An arginine set between a threonine and a tyrosine, at the head of a glycine-rich loop, marks the binding site on this target, a twin-arginine translocation signal domain-containing protein from Pseudonocardiaceae.

Target sequence: MNEPTEDVSRRRFLAITGGLAAAVSVGLSAPRAASAAPPTDLPANPLNNPPARPDALATYPVEGSNASVTLLSGPSAVVLLHVARRFHYEVATLGAKDITGYAELPAGTPFAADHRSGTAFSVLPTRYPAGATGGLFPHELAVVRDILAECEGVVRWGGDFRKIPKEGHFRIDVKPVDPTLARVADKIRGWVDGPGRGAPADPFAPGRRQAAERLAQRQIATG

Starting minibinder, 64 residues: DEEEFYEAVRILFKKAKEFLEEKGLDFRDYDLLTSPSDKGEKEYIMTLTNDKTGKTYELTLDLD

This is the structural model for those sequences.
């Protein structure tokens, strides 16, 4: 009568290590997976953004936390800091070790290109391990969908990736010079200076819910 | 390969949630770590560690 505190299955069960998928991607051959599925659509940045130049990077505090994150400076950083701030306040608290932006990961590591471009961040890798879904409660997912809609589709959420989902991962999914990115960044900057600055919007308001659901359908479909 | 590892993660994560729920435990209190096992070529271990108490569970998956 074995409790799950021991090796519970000699046939079927194992665990995860590491913070990023790269830390645990020791990969074994899977000849038994006779799936006709093509090689995974690893979540490479589909815009093939180049690695950030060191002088274009800056390290920013995440408001309300002890965390900081290194990002490509400019409109991408404005948008991603907004995402990180809302995530921290409304989804899960971020400590100093819980968020990674720019990072130089080994080539071939999932998400390595996103991190090297400075246009993405990952949070809480042991709570949202790469490969897993269902880590968010329904109300947390609603908040994430609202954040994505507020960013008008320029941010993609790793939970929508089909082959290797990562529910702690957020990336800019347009080119850095895209006018939509600049406009969304300007909108966010305006909230800092305008009425209701710092006050969160109600993500459950009916119009916001509808906008978020429409965007979610599109982003899930493009996985 | 990487596809096999992430398939193992998907299976283990679902099983870990089910396991913890059956015990009345909240999976959000646990850090989830997966590694390949040295015991078998298609064997993976997910370690569930309570981030406040240090209480640990291990789930082992053999894809073979």
């Amino acid at each position: 009568m074995n409790e799950p505190t021991e090796d519970v299955s000699r046939r079927r069960f194992l665990a995860i290590t590491g913070g990023l998928a790269a830390a645990v991607s020791v990969g074994l051959s899977a000849p038994r997976a006779a799936s006709a599925a093509p090689p995974t659509d690893l979540p490479a940045n589909p815009l093939n953004n180049p690695p950030a130049r060191p002088d274009a990077l800056a390290t920013y505090p995440v408001e309300g936390s002890n965390a900081s994150v290194t990002l490509l400076s400019g409109p991408s950083a404005v948008v991603l800091l907004h995402v990180a701030r809302r995530f921290h306040y409304e989804v899960a608290t971020l400590g100093a070790k819980d968020i990674t932006g720019y990072a130089e990961l080994p080539a071939g590591t999932p998400f390595a290109a996103d991190h090297r471009s400075g246009t993405a961040f990952s949070v809480l890798p042991t709570r949202y391990p790469a490969g897993a879904t269902g880590g968010l409660f329904p109300h947390e997912l609603a908040v994430v969908r609202d954040i994505l809609a507020e960013c008008e589709g320029v941010v993609r959420w790793g939970g929508d990736f089909r082959k290797i989902p990562k529910e702690g991962h957020f990336r800019i999914d347009v080119k850095p010079v895209d006018p939509t990115l600049a406009r969304v960044a300007d909108k966010i900057r305006g909230w800092v200076d305008g009425p209701g600055r710092g006050a969160p919007a109600d993500p459950f308001a009916p119009g916001r819910r509808q906008a978020a659901e429409r965007l979610a359908q599109r982003q899930i479909a493009t996985g | 390969d990487e596809e096999e590892f992430y398939e193992a993660v998907r299976i283990l994560f679902k099983k870990a949630k089910e396991f913890l729920e059956e015990k009345g435990l909240d999976f959000r209190d646990y850090d989830l770590l997966t590694s390949p096992s040295d015991k078998g070529e298609k064997e993976y271990i997910m370690t569930l560690t309570n981030d406040k108490t240090g209480k640990t569970y291990e789930l082992t998956l053999d894809l073979d």

All structures and binding effects here are model predictions, and experiments might show otherwise.

At the start, the binder's first helix lays Tyr6, Val9 and Phe13 along the target loop, while its first strand pairs with target Thr126. Each mutant is compared with the parent, the best design so far.

What does p.Asp1Ser/p.Phe27His do? The pair is predicted to be tolerated, with no real gain, so the parent stays. Binder position 1 has no lasting target contact with either side chain. At loop position 27, histidine rests against target Gly135 as phenylalanine does, suggesting that either ring can serve, although the pose shifts.

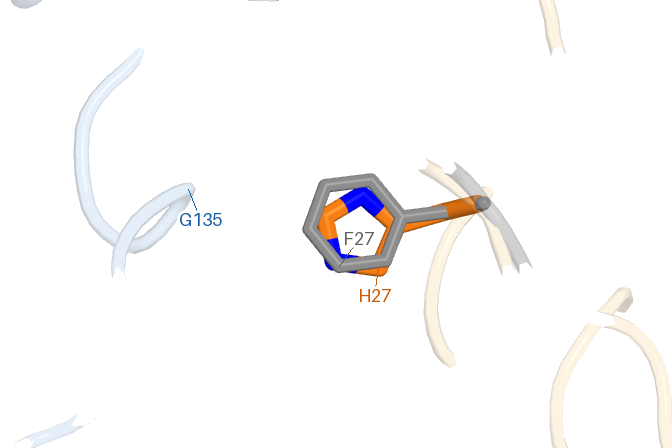
Binder p.Phe27His beside target Gly135, with the old side chain gray, the new one orange and the target blue. Dashes in these pictures mark polar contacts in a single prediction; the text goes by what most predictions agree on, which may be fewer bonds.

How does p.Phe13Leu fare? This mutant is expected to be a much weaker binder and is dropped. The parent's Phe13 reaches from the helix to target Pro129, Ala132, Thr133 and Gly135, whereas the mutant cannot be placed reliably. A broad, flat ring probably covers these small loop residues better than a branched side chain can.

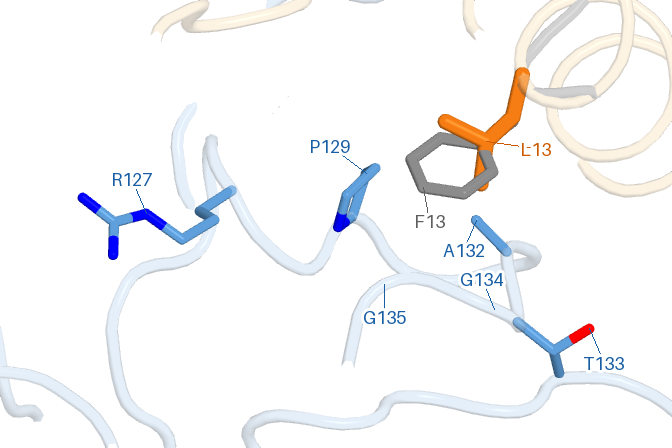
Binder p.Phe13Leu among target Pro129, Ala132, Thr133 and Gly135.

What follows from p.Leu12Val? It is predicted to be severely damaging. Leu12 of the binder helix lies against the target's own Phe13, and with valine no dependable pose emerges. Valine is shorter and less suited to helices, so it may weaken either that contact or the binder's fold.

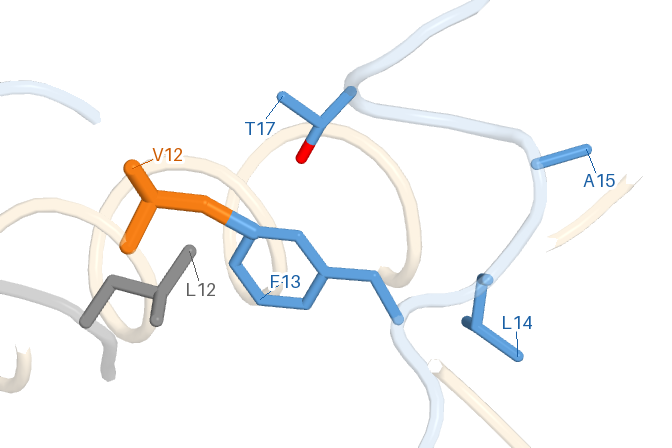
Binder p.Leu12Val near target Phe13, Leu14, Ala15 and Thr17.

What about p.Ile45Phe, in the second strand? Predicted affinity is about the same, and the parent is retained. Isoleucine has no regular target partner, while phenylalanine reaches target Arg32 in a shifted pose that also brings binder Arg28 against target Arg127. Extra contacts need not mean a better design.

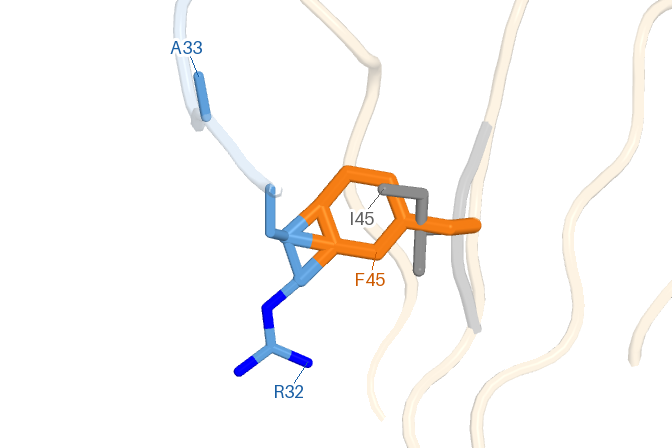
Binder p.Ile45Phe with target Arg32 and Ala33.

How does the helix take p.Glu2His? The mutant is predicted to bind far worse. Binder Glu2 only grazes target Gly108 and Pro110, yet histidine leaves the pose uncertain. Such light contact does not explain the loss, though an acidic residue near the start of a helix may help stabilize it.

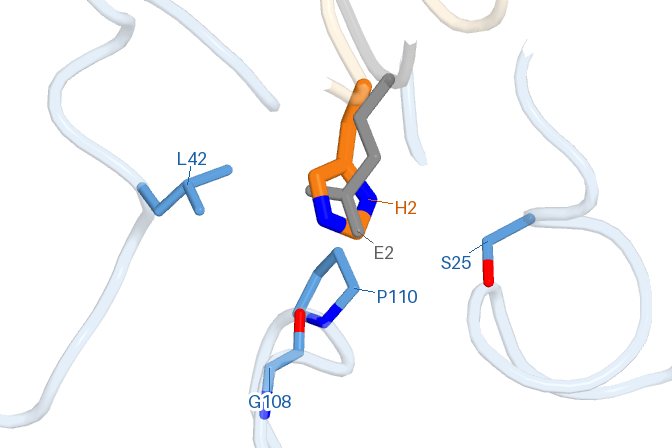
Binder p.Glu2His near target Ser25, Leu42, Gly108 and Pro110.

What is the effect of p.Phe5Gly? It is expected to reduce affinity and is set aside. Neither residue holds a contact with the target, although the pose moves and binder Glu2 meets target Pro39. The cost may be internal, since glycine removes a large side chain and tends to loosen helices.

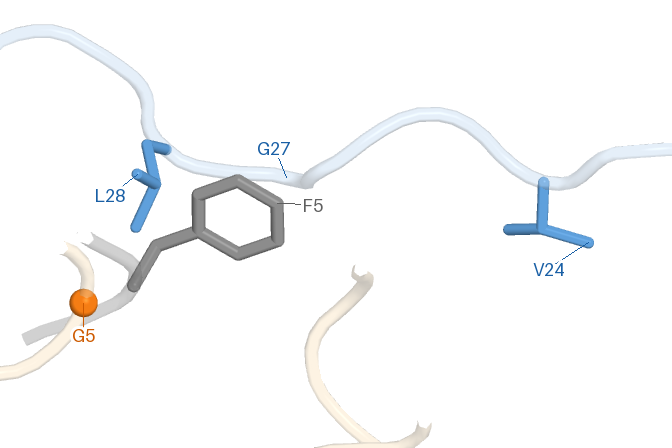
Binder p.Phe5Gly with target Val24, Gly27 and Leu28.

Where does p.Arg10Tyr lead? A much weaker binder is expected. Arg10, also in the binder helix, just brushes target Gly131, and the tyrosine mutant has no convincing placement. That faint contact offers little explanation; the lost charge or the bulky ring could be responsible.

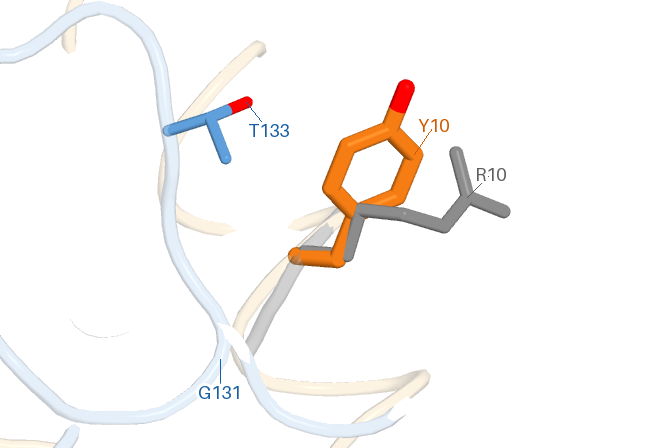
Binder p.Arg10Tyr beside target Gly131 and Thr133.

What happens with p.Leu32Phe, in the first strand? It is expected to enhance affinity greatly, and this mutant becomes the parent. Both residues form a backbone-to-backbone hydrogen bond with target Thr126, so that bond does not account for the gain. The pose shifts, and the larger, flatter side chain may seat the strand better against the target loop.

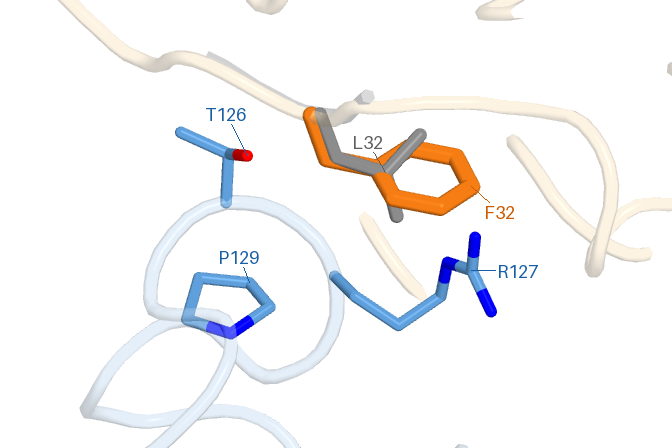
Binder p.Leu32Phe beside target Thr126, Arg127 and Pro129.

How does this parent respond to p.Glu58Thr? The substitution is predicted to be tolerated but is not carried forward. In the third strand, a glancing contact with target Thr17 becomes a hydrogen bond between backbones. Binder Lys17 also settles against target Gly134, but binder Arg28 loses a backbone hydrogen bond to target Arg127, so gains and losses may cancel.

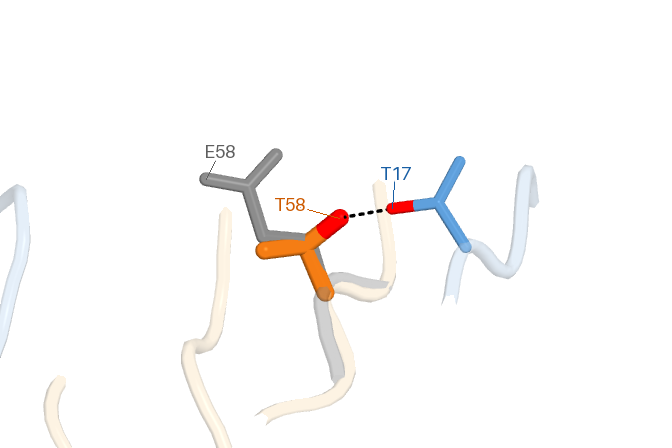
Binder p.Glu58Thr next to target Thr17.

What comes of p.Asp26Thr/p.Phe27His? This loop mutant is predicted to bind better and becomes the parent, with Phe32 retained. Binder position 26 skims target Phe137 before and after. His27 keeps the phenylalanine's contacts with target Gly135 and Phe137, and its polar ring adds a hydrogen bond to the Gly135 backbone. In the adjusted pose, binder Lys17 leans on target Gly134 and binder Arg28 bonds to the backbone of target Val91. The new hydrogen bonds plausibly help, but His27 cannot take sole credit: it arrives with Thr26, and its earlier pairing with Ser1 is neutral.

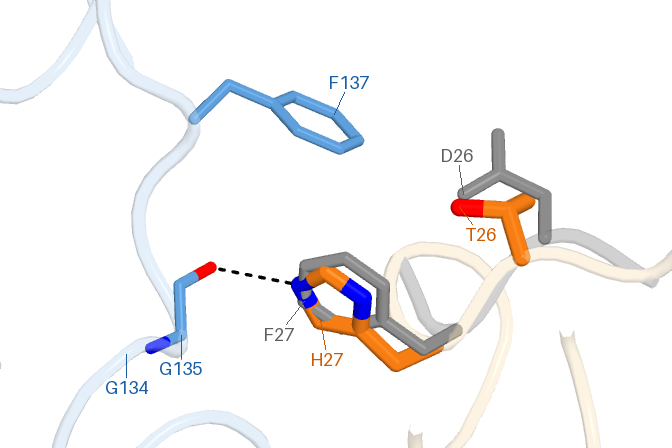
Binder p.Asp26Thr/p.Phe27His with target Gly134, Gly135 and Phe137.

What does adding a hydroxyl through p.Phe19Tyr do? Affinity is expected to stay much the same, and the parent stands. This helix position goes from no settled contact to touching target Ala15. Binder Leu12 also meets target Phe13, while binder Tyr57 leaves target Leu20, apparently an even trade.

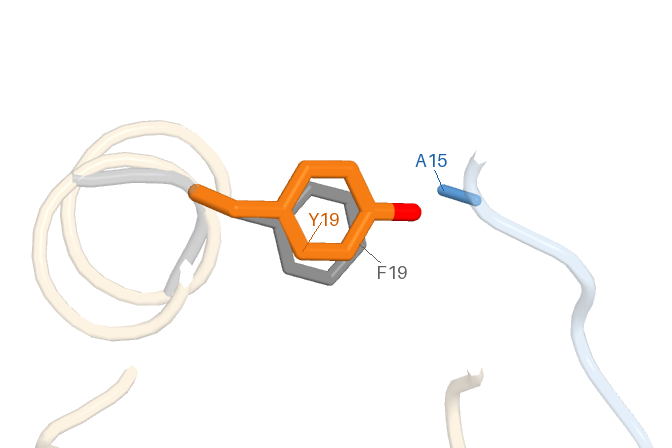
Binder p.Phe19Tyr next to target Ala15.

How does p.Glu4Phe/p.Leu12Gln turn out? The pair is predicted to be highly damaging. Neither helix position has a persistent target contact in this parent or in the mutant, yet the binder adopts a different pose. The two effects cannot be separated, but this result and the earlier valine both fit a role for Leu12 in supporting the binder's fold.

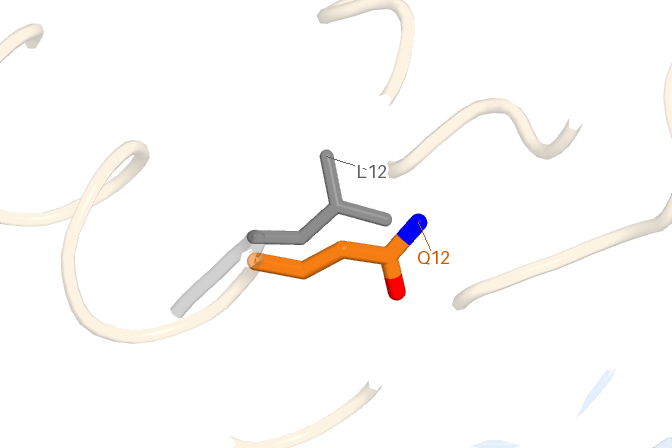
Binder p.Leu12Gln, with no target residue near enough to draw.

What if p.Asp62Asn removes a charge from the third strand? The mutant is predicted to bind about as well as the parent, which is kept. Aspartate has no stable target contact, and asparagine only just reaches target Arg11 and Arg12. Binder Thr56 gains a backbone pairing with target Gly19, perhaps offset by binder Tyr57 parting from target Leu20.

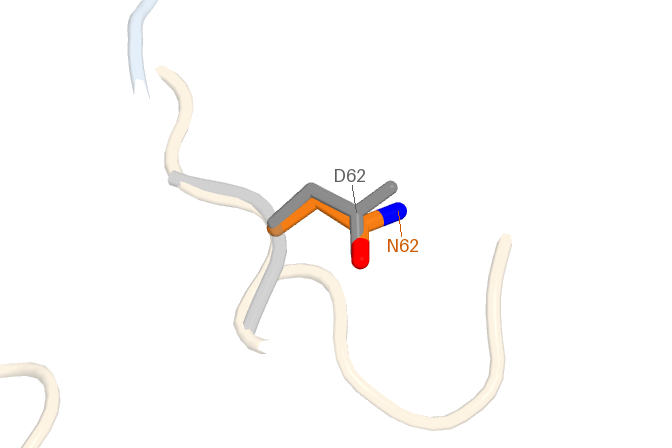
Binder p.Asp62Asn, with no target residue within drawing distance.

What results from p.Thr26Phe/p.Phe32Val? These substitutions are expected to reduce affinity sharply and are discarded. Binder position 32 keeps its backbone bond with target Thr126, but where phenylalanine lies against target Arg127, valine touches target Pro129. Binder positions 26 and 27 both lose touch with target Phe137. Binder Asp31 gains a salt bridge to target Arg127, binder Arg28 escapes that arginine's like charge, and binder Glu2 meets target Thr40, yet these do not compensate. A preference for a ring at position 32 would fit both leucine and valine, though Phe26 may share the blame.

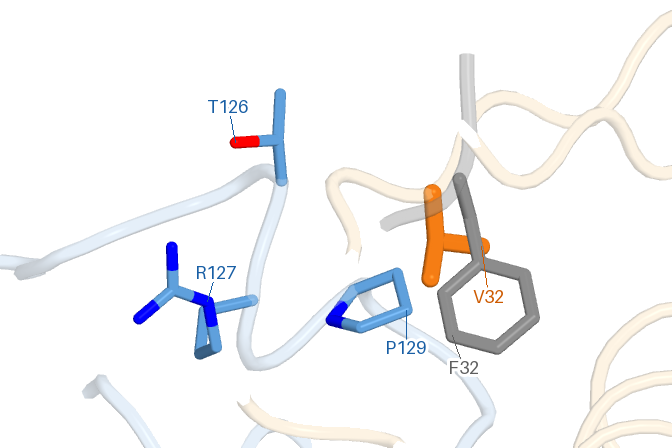
Binder p.Phe32Val beside target Thr126, Arg127 and Pro129.

How does p.Phe13Glu/p.Asp64Ile compare with the parent? It is predicted to bind far worse, and no trustworthy pose is found. The parent's terminal Asp64 has no consistent target partner, whereas its Phe13 covers target Pro129, Ala132, Thr133 and Gly135. Losing that ring is the likelier cause, in line with the leucine mutant, although this pair does not isolate it.

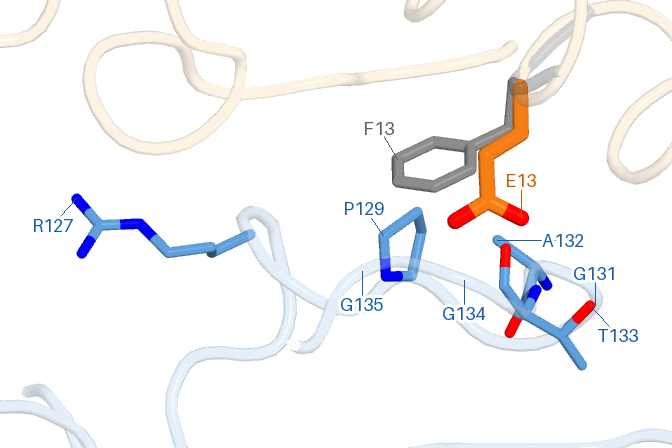
Binder p.Phe13Glu among target Pro129, Ala132, Thr133 and Gly135.

The best design overall carries p.Asp26Thr/p.Phe27His/p.Leu32Phe. It is expected to be a much stronger binder than the starting design, and its interface is modelled with confidence.

Final sequence: DEEEFYEAVRILFKKAKEFLEEKGLTHRDYDFLTSPSDKGEKEYIMTLTNDKTGKTYELTLDLD

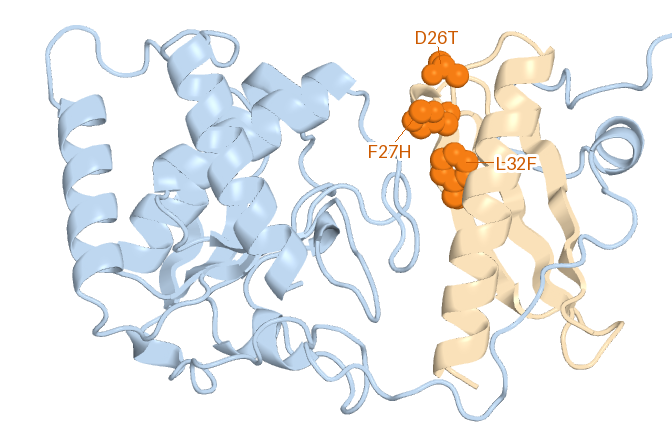
The final complex, with the target pale blue, the binder pale orange and the substituted side chains Thr26, His27 and Phe32 as orange spheres.

The predictions favor a binder that covers the target loop from Thr126 to Phe137 with rings and hydrogen-bonds to its backbone. The clearest preferences are for phenylalanine at binder position 13, over target Pro129 and its small neighbors, and at position 32, against target Arg127. Binder Thr26 and His27 are favored as a pair, with the histidine bonding to target Gly135.

Other binder residues support the modelled interface but are untested by substitution. Tyr6 lies on target Pro110, Ala130 and Ile164, Val9 on target Gly131, and Tyr57 on target Leu20. Lys17 and Asp31 hydrogen-bond to target Gly134 and Thr126 respectively, while Arg28 and Asp51 form salt bridges with target Glu140 and Arg127.

The predictions argue against giving up the ring at binder position 13 or 32. They also favor keeping Glu2, Phe5, Arg10 and Leu12 in the binder helix, where the substitutions tried are costly even when direct target contact is slight or absent. New peripheral contacts from binder positions 19, 45, 58 and 62 bring no clear predicted benefit.